Mutating a minibinder against AP-1 complex subunit sigma-1

A phenylalanine on a helix marks this site on Arabidopsis thaliana AP-1 complex subunit sigma-1, with aliphatic and acidic side chains close by. The partner is a helical minibinder of 63 residues.

Target sequence: MIHFVLLVSRQGKVRLTKWYSPYTQKERSKVIRELSGVILNRGPKLCNFIEWRGYKVVYKRYASLYFCMCIDEADNELEVLEIIHHYVEILDRYFGSVCELDLIFNFHKAYYILDELLIAGELQESSKKTVARIISAQDQLVEVAKEEASSISNIIAQATK

Starting binder sequence: MSRIIRRLRRMARQAFRNAGPGFNTNPAIRAFIEEKLEDAKEYLRLDYGMSEKEFWDIIREVI

A model of the two together, with the target as the first chain:
């Protein structure tokens, strides 16, 4: 089971968090602070997973971002690396060479894509079909969504979450 | 560099357009937009060598 997903910049700024296990806000802040410190202080030649607080944290750097997923000790970290790769591949296709600016300004789309891949911390078997639908419909939905995205009140309400 | 500047200009223009009058009248909306701009400034400085002056010149042009 994936307990949480964390995207962190090289400078320690959090770009995305998703919590699949019950954490209080205090616990969430502590996790972010401690785990960011551990990952960012690792040398570049160390392996892509860490034992942390009785869990495994699988991470991989893509450009300026660290993609991290926390799993149970018994879970297969190689399967989780594949999930991270899948997520990045979809982000790349959706944003067109994804960069940190996309996550700064358009983070809601990154959350939406993640929610299509993972339900309650589990990879969905139908997620590949869902992703293919998103990508193949992308050009048509972009044309229609441009007018819907112009609603100031709706966008501001979403951005304040 | 020119690609990232075009992306920045487009994304900033959209952010200010979506905020509308709320940027000037709602402190929470203003703080949210300003936080995104500071994040983008630091990223572009570190990864692309964009100076602070260059960044704010682009943003002022968008407003």
């Amino acid at each position: 089971m994936i307990h949480f997903v964390l995207l962190v910049s090289r400078q320690g700024k959090v770009r995305l968090t998703k919590w699949y296990s019950p954490y209080t806000q205090k616990e969430r802040s502590k996790v972010i602070r401690e785990l960011s410190g551990v990952i960012l202080n690792r040398g570049p030649k160390l392996c892509n997973f860490i034992e942390w607080r009785g869990y495994k944290v699988v991470y991989k750097r893509y450009a300026s971002l660290y993609f991290c997923m926390c799993i149970d000790e018994a879970d297969n970290e190689l399967e989780v690396l594949e999930i991270i790769h899948h997520y990045v591949e979809i982000l790349d296709r959706y944003f067109g060479s994804v960069c940190e600016l996309d996550l700064i300004f358009n983070f809601h789309k990154a959350y939406y894509i993640l929610d299509e891949l993972l339900i309650a911390g589990e990879l969905q078997e139908s997620s590949k079909k869902t992703v293919a639908r998103i990508i193949s419909a992308q050009d048509q939905l972009v044309e229609v969504a441009k007018e819907e995205a112009s609603s100031i009140s709706n966008i501001i309400a979403q951005a304040t979450k | 560099m020119s690609r990232i500047i075009r992306r920045l200009r487009r994304m900033a223009r959209q952010a200010f357009r979506n905020a509308g009058p709320g940027f000037n009248t709602n402190p929470a909306i203003r703080a949210f937009i300003e936080e995104k701009l500071e994040d983008a400034k630091e990223y572009l400085r570190l990864d692309y060598g964009m100076s602070e002056k260059e960044f704010w010149d682009i943003i002022r042009e968008v407003i």

Every structure and binding outcome here comes from computation, and none has been measured. Each trial mutates the template, meaning the best binder so far, and is judged against it.

Trial 1 combines Met11→Phe, Tyr43→Asn and Leu46→His. Met11, on the binder's first helix, lies against target Leu101, Asp102 and Phe105; on its third helix, Tyr43 meets target Glu100 and Leu101, and Leu46 meets Gln11. Computed against the template, the set is flat for binding and is dropped. Phe11 and His46 keep the old partners, while Asn43 gives up Leu101 but hydrogen-bonds to Glu100, so gains and losses may cancel.

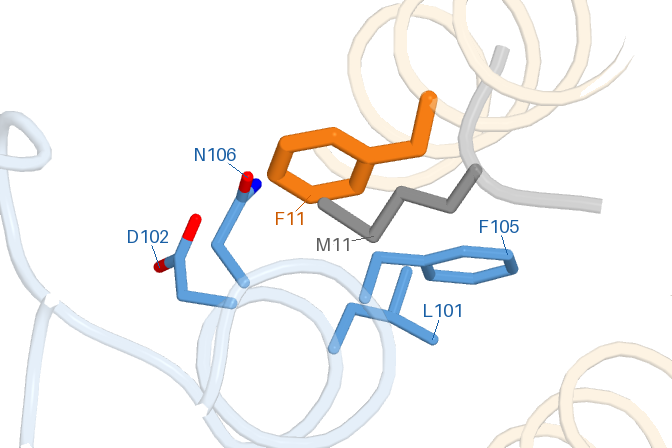
Met11→Phe, with the old side chain gray, the new one orange, and target Leu101, Asp102, Phe105 and Asn106 blue. These views use one predicted model apiece and draw its polar contacts as dashes; the text follows the consensus of the predictions, so the two can differ.

Trial 2 makes Asn18→Glu, Lys36→Arg and Leu46→Asp. Asn18 has no stable partner, Lys36 lies across target Ile104, Phe105 and Phe107, and Leu46 touches Gln11. The variant shows improved predicted binding and becomes the template. Arg36 keeps the packing and adds a hydrogen bond to the Ile104 backbone, Glu18 grazes target Ala149 and Ile152, and Asp46 stays on Gln11. The new bond may contribute, but no mutation is isolated.

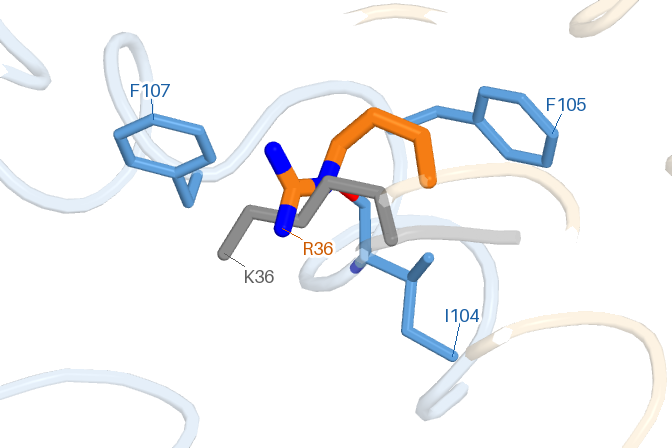
Lys36→Arg beside target Ile104, Phe105 and Phe107.

Trial 3 tests Arg3→Val, Arg7→Ser and Met11→Tyr along the first helix. Arg3 hydrogen-bonds to target Ser97, Arg7 engages the Gly96 and Ser97 backbone and pairs with Asp102, and Met11 covers Leu101, Asp102 and Phe105. This form is predicted to perform on a par with the template, which stays. The binder shifts and the arginine bonds disappear, perhaps offset by a hydrogen bond from Tyr11 to target Asp102.

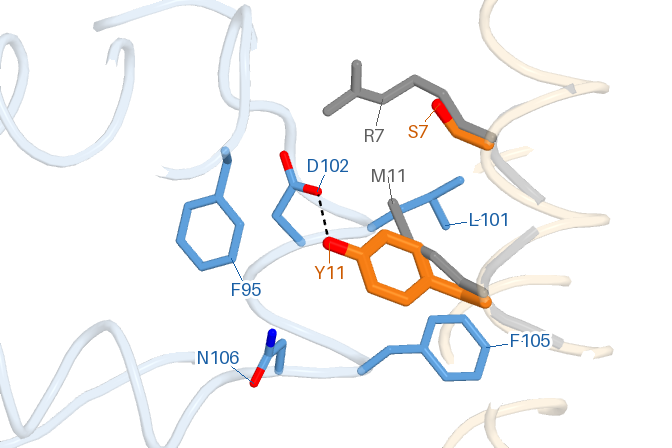
Met11→Tyr and Arg7→Ser near target Leu101, Asp102 and Phe105, with the old binder superposed on the new pose.

Trial 4 makes Met11→Asn alone, replacing the same contact with target Leu101, Asp102 and Phe105. The mutation renders the binder more potent in the model and is kept. Asn11 still touches Phe105 and now hydrogen-bonds to target Asp102 and Asn106. Its amide probably satisfies polar groups that methionine could only cover.

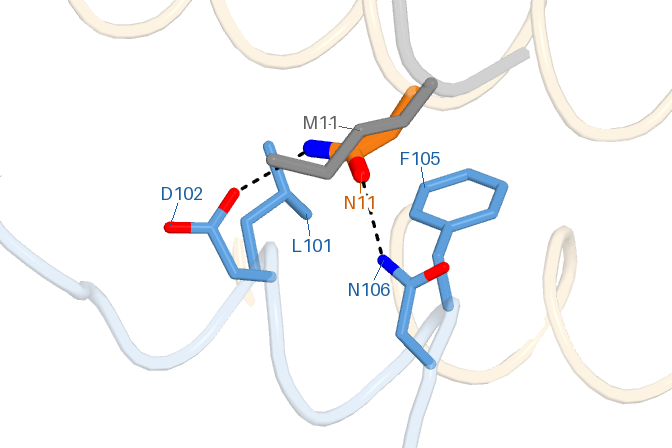
Met11→Asn among target Leu101, Asp102, Phe105 and Asn106.

Trial 5 is Arg7→Asn. The arginine bonds to the target backbone at Gly96 and Ser97, rests on Cys99 and Leu101, and forms a salt bridge with Asp102. For this binder, the mutation is predicted to be neutral, and it is not retained. Asn7 loses the loop but keeps Leu101 and hydrogen-bonds to Asp102, which may suffice.

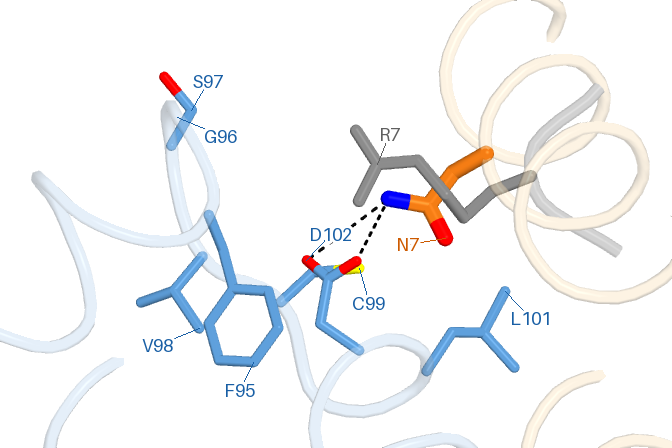
Arg7→Asn beside target Phe95 through Cys99, Leu101 and Asp102.

Trial 6 tries Arg7→Lys at that same contact with the target loop and Asp102. Computed binding is unaltered, and the template stands. Lys7 preserves the salt bridge and backbone bonds and also reaches the backbone of target Phe95, so one flexible cation seems to substitute for another.

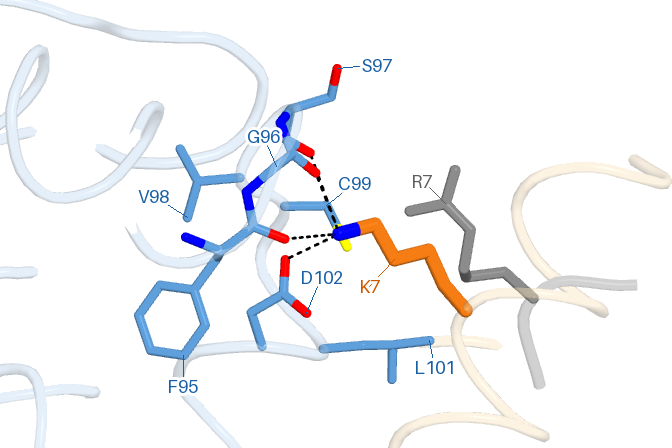
Arg7→Lys with target Phe95, Gly96, Ser97 and Asp102.

Trial 7 combines Ile4→Trp, Arg36→Ser and Asp47→Leu. Ile4 touches target Leu101, Arg36 lies on Phe105 and Phe107, and Asp47 pairs with target Arg10 and hydrogen-bonds to Gln11. Relative to the template, the computed result is strongly negative, and the set is discarded. Trp4 still meets Leu101, but Ser36 loses Phe107 and Leu47 forfeits the salt bridge and hydrogen bond. Either loss could matter, as could the tryptophan's bulk.

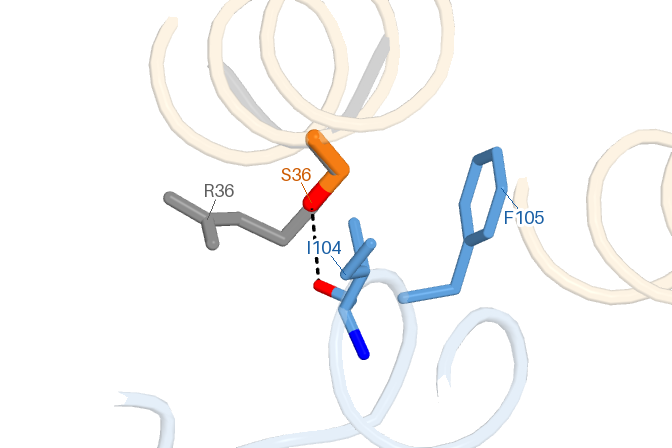
Arg36→Ser near target Ile104 and Phe105, with the old binder superposed on the new pose.

Trial 8 makes Asn11→Trp, Ala12→Glu and Ala40→Phe. Asn11 bridges target Asp102 and Asn106, Ala12 brushes Phe105, and Ala40 sits against that ring. The variant shows greatly reduced predicted binding and is rejected. The model cannot place it reliably, so there are no new contacts to read. Crowding around target Phe105 is a reasonable guess.

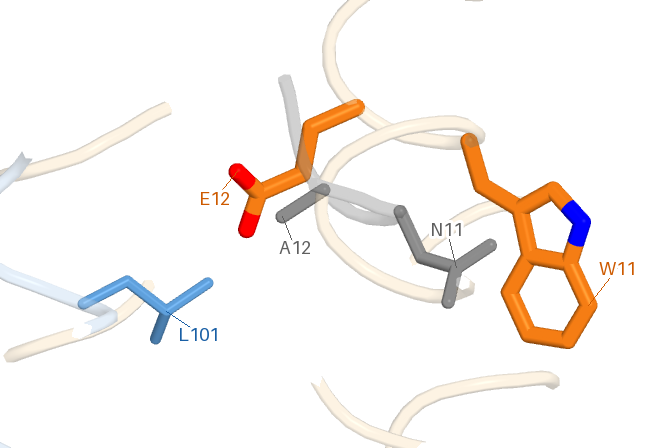
Asn11→Trp and Ala12→Glu with target Leu101, the old binder overlaid on the new pose.

Trial 9 brings Ile4→Tyr, Leu8→Val and Asp46→Thr, at positions touching target Leu101, Phe105 and Gln11 respectively. This form is predicted to perform worse than the template and is dropped. Tyr4 only skims Leu101, the shorter Val8 still reaches Phe105, and Thr46 hydrogen-bonds to Gln11. Poorer hydrophobic fit along the first helix may be responsible, though binder Glu42 also loses its salt bridge to target Lys13.

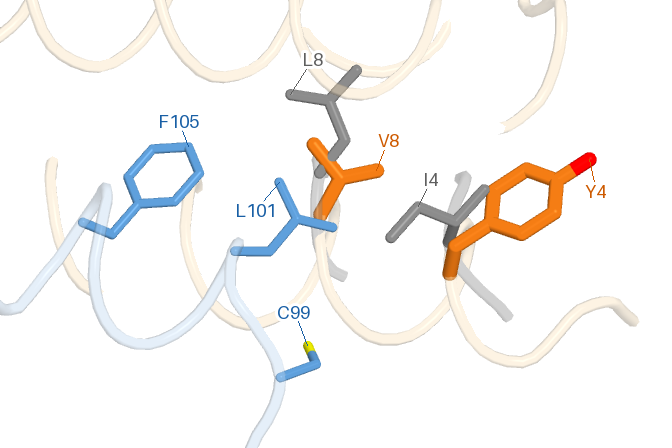
Leu8→Val and Ile4→Tyr against target Cys99, Leu101 and Phe105.

Trial 10 is Glu18→Asn. In the current template, this glutamate pairs with target Lys109 and leans on Ile152. The mutation renders the binder slightly less potent in the model, so Glu18 stays. Asn18 keeps Ile152 and trades the salt bridge for a hydrogen bond to target Glu148. Contacts also change elsewhere, and none clearly explains the small decline.

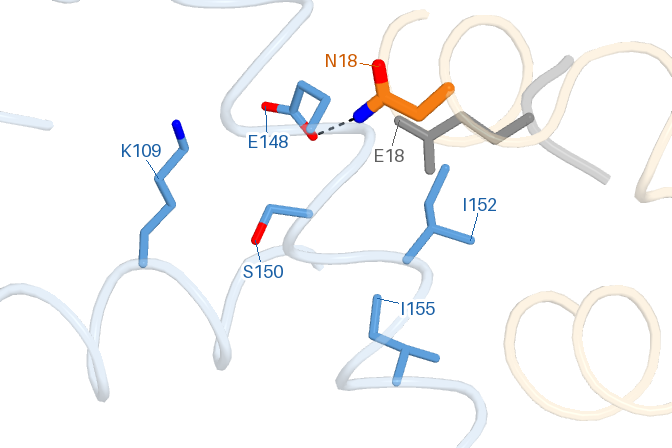
Glu18→Asn among target Lys109, Glu148 and Ile152.

Trial 11 joins Arg7→Lys, Arg10→Lys and Ile59→Val. Both binder arginines bond to the target loop's backbone and pair with Asp102, while Ile59, on the fourth helix, has no lasting target contact. For this binder, the combination is predicted to help, and it becomes the template. Lys7 bonds to the backbone from Phe95 to Ser97 and keeps Asp102, Lys10 retains only Phe95, and Val59 stays off the interface. Since Arg7→Lys alone is neutral, the gain presumably involves the other mutations, but the contacts do not show how.

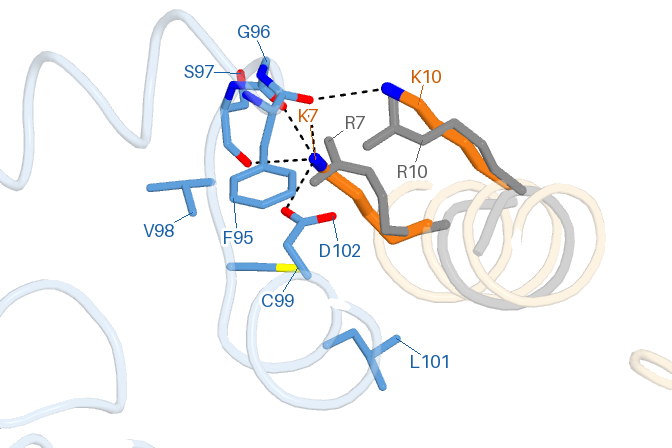
Arg7→Lys and Arg10→Lys beside target Phe95 through Cys99 and Asp102.

Trial 12 makes Phe32→Leu on the third helix, where the ring lies against target Phe107, Ile155 and Ile156. Computed binding is probably weaker, and Phe32 is retained. Leu32 makes only glancing contact with Phe107, the binder shifts, and its Arg36 lets go of Phe107 and the Ile104 backbone. Leucine may be too small to span this patch.

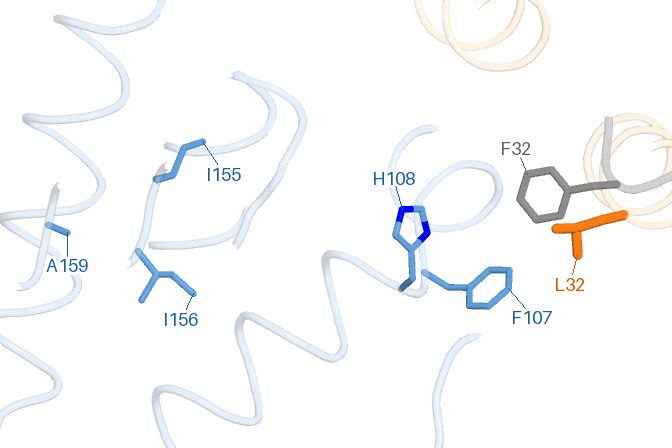
Phe32→Leu facing target Phe107, His108, Ile155 and Ile156.

Trial 13 tests Arg3→Ser, where the arginine hydrogen-bonds to the backbone of target Ser97. Computed against the template, the result is flat, and the mutation is not adopted. Ser3 finds no regular partner, suggesting that this peripheral bond is worth little.

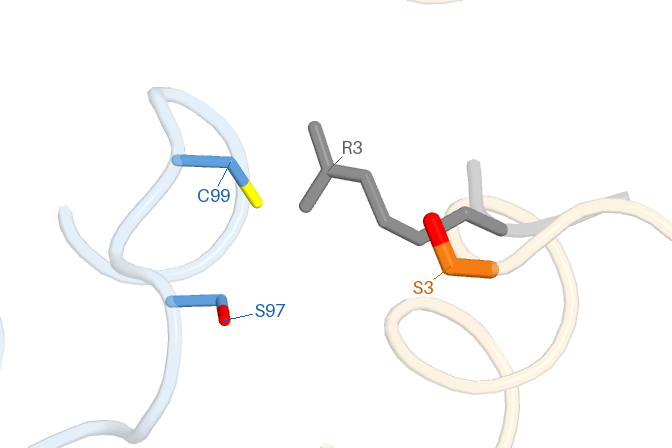
Arg3→Ser near target Ser97 and Cys99.

Trial 14 makes Ala19→Trp, at a first-helix position just within reach of target Ile152. The variant shows unchanged predicted binding, so the template stays. Trp19 settles against Ile152 and the binder shifts; the added contact may simply be too exposed to count.

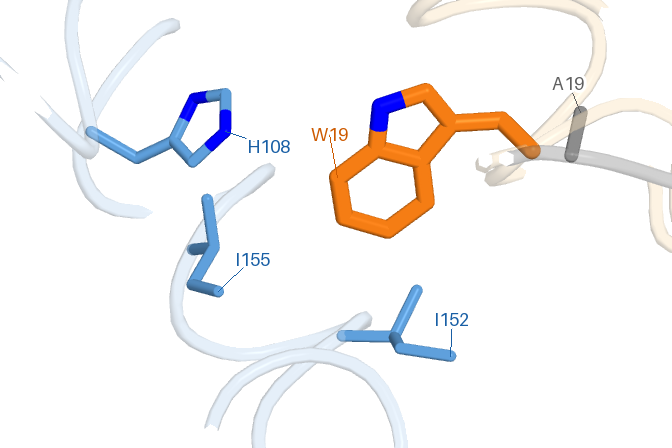
Ala19→Trp near target His108, Ile152 and Ile155, with the old binder superposed on the new pose.

Trial 15 combines Asn11→His, Phe32→Tyr and Ile63→Gln. Asn11 bonds to target Asp102 and Asn106, Phe32 covers Phe107, Ile155 and Ile156, and the binder's terminal Ile63 has no settled partner. This form is predicted to match the template and is set aside. The pose moves and Tyr32 keeps only Ile156, but His11 reproduces the asparagine's hydrogen bonds, which may help preserve the fit. Gln63 remains free.

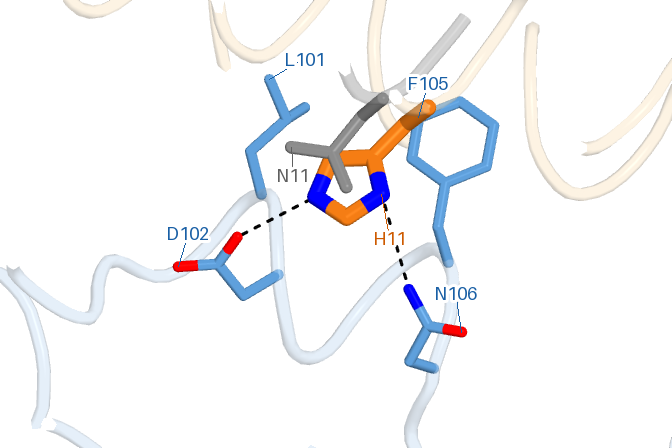
Asn11→His among target Leu101, Asp102, Phe105 and Asn106.

Trial 16 tries Arg3→Lys, Lys10→Arg and Phe32→Tyr. Arg3 and Lys10 bond to the target backbone at Ser97 and Phe95 respectively, and Phe32 occupies the Phe107 patch. The mutations leave the modelled binder neither more nor less potent and are not kept. Lys3 scarcely reaches Ser97, binder Arg10 regains its salt bridge with Asp102, and Tyr32 holds the patch and adds target Ile152. These conservative exchanges appear to leave the chemistry much the same.

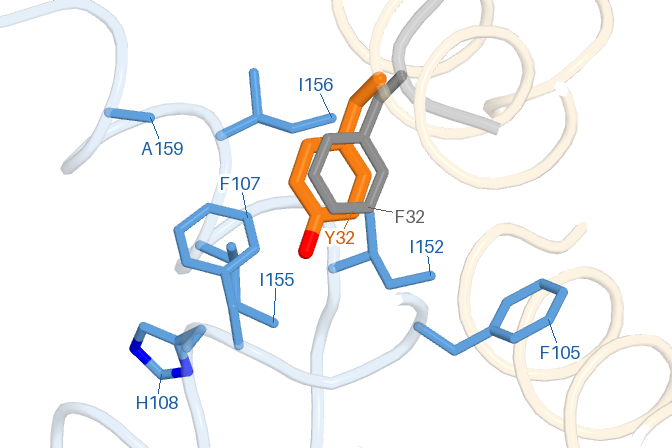
Phe32→Tyr against target Phe107, Ile152, Ile155 and Ile156.

Trial 17 makes Ser2→Ala, Glu18→Arg and Phe32→Tyr. Ser2 has no consistent contact, Glu18 meets target Lys109 and Ile152, and Phe32 again covers the Phe107 patch. For this binder, the set is predicted to be neutral, and the template is unchanged. Arg18 rests on target Lys146 and Ile155 despite nearby positive charge, while Tyr32 touches Phe107 and hydrogen-bonds to target His108. The Lys109 salt bridge thus seems dispensable, or its loss is compensated.

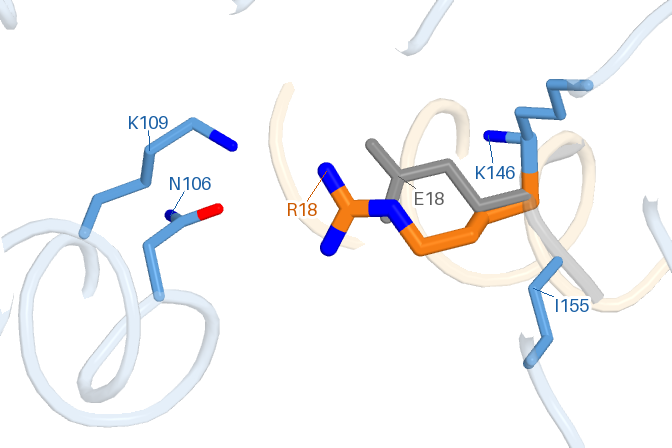
Glu18→Arg near target Lys109, Lys146 and Ile155, with the old binder superposed on the new pose.

The best design overall is the template from trial 11, predicted to bind far better than the start. It carries Arg7→Lys, Arg10→Lys, Met11→Asn, Asn18→Glu, Lys36→Arg, Leu46→Asp and Ile59→Val.

Final binder sequence: MSRIIRKLRKNARQAFREAGPGFNTNPAIRAFIEERLEDAKEYLRDDYGMSEKEFWDIVREVI

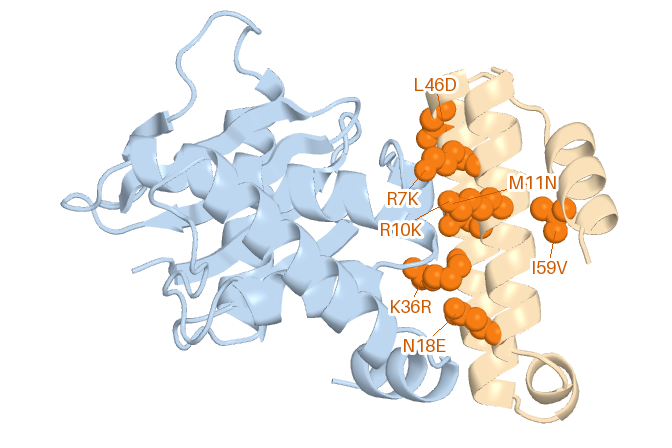
The whole final complex, with the target pale blue, the binder pale orange, and side chains that differ from the start as orange spheres.

The predictions favor a close hydrophobic fit around target Phe105 and Leu101. Binder Leu8, Ala15, Leu37 and Ala40 surround the ring, while Ile4, Tyr43 and Leu44 cover the leucine. Beside this core, binder position 11 does best with a polar side chain bridging target Asp102 and Asn106: asparagine gives the only gain traced to a single mutation, and histidine appears tolerated. The target's Phe107 patch seems to prefer an aromatic ring at binder position 32, accompanied by a long side chain such as arginine at 36.

At the rim, the best design offers Lys7 and Lys10 to the target loop's backbone, and Glu18, Glu42 and Asp47 to target Lys109, Lys13 and Arg10. Binder positions 3, 7 and 19 are forgiving in the model. The predictions argue against shrinking Phe32, with some doubt, and against the combinations that load bulk into positions 11 and 40, put an aromatic at 4, or shorten 36 while removing the acid at 47. Those last mutations are tested only in groups, so their individual costs remain unknown.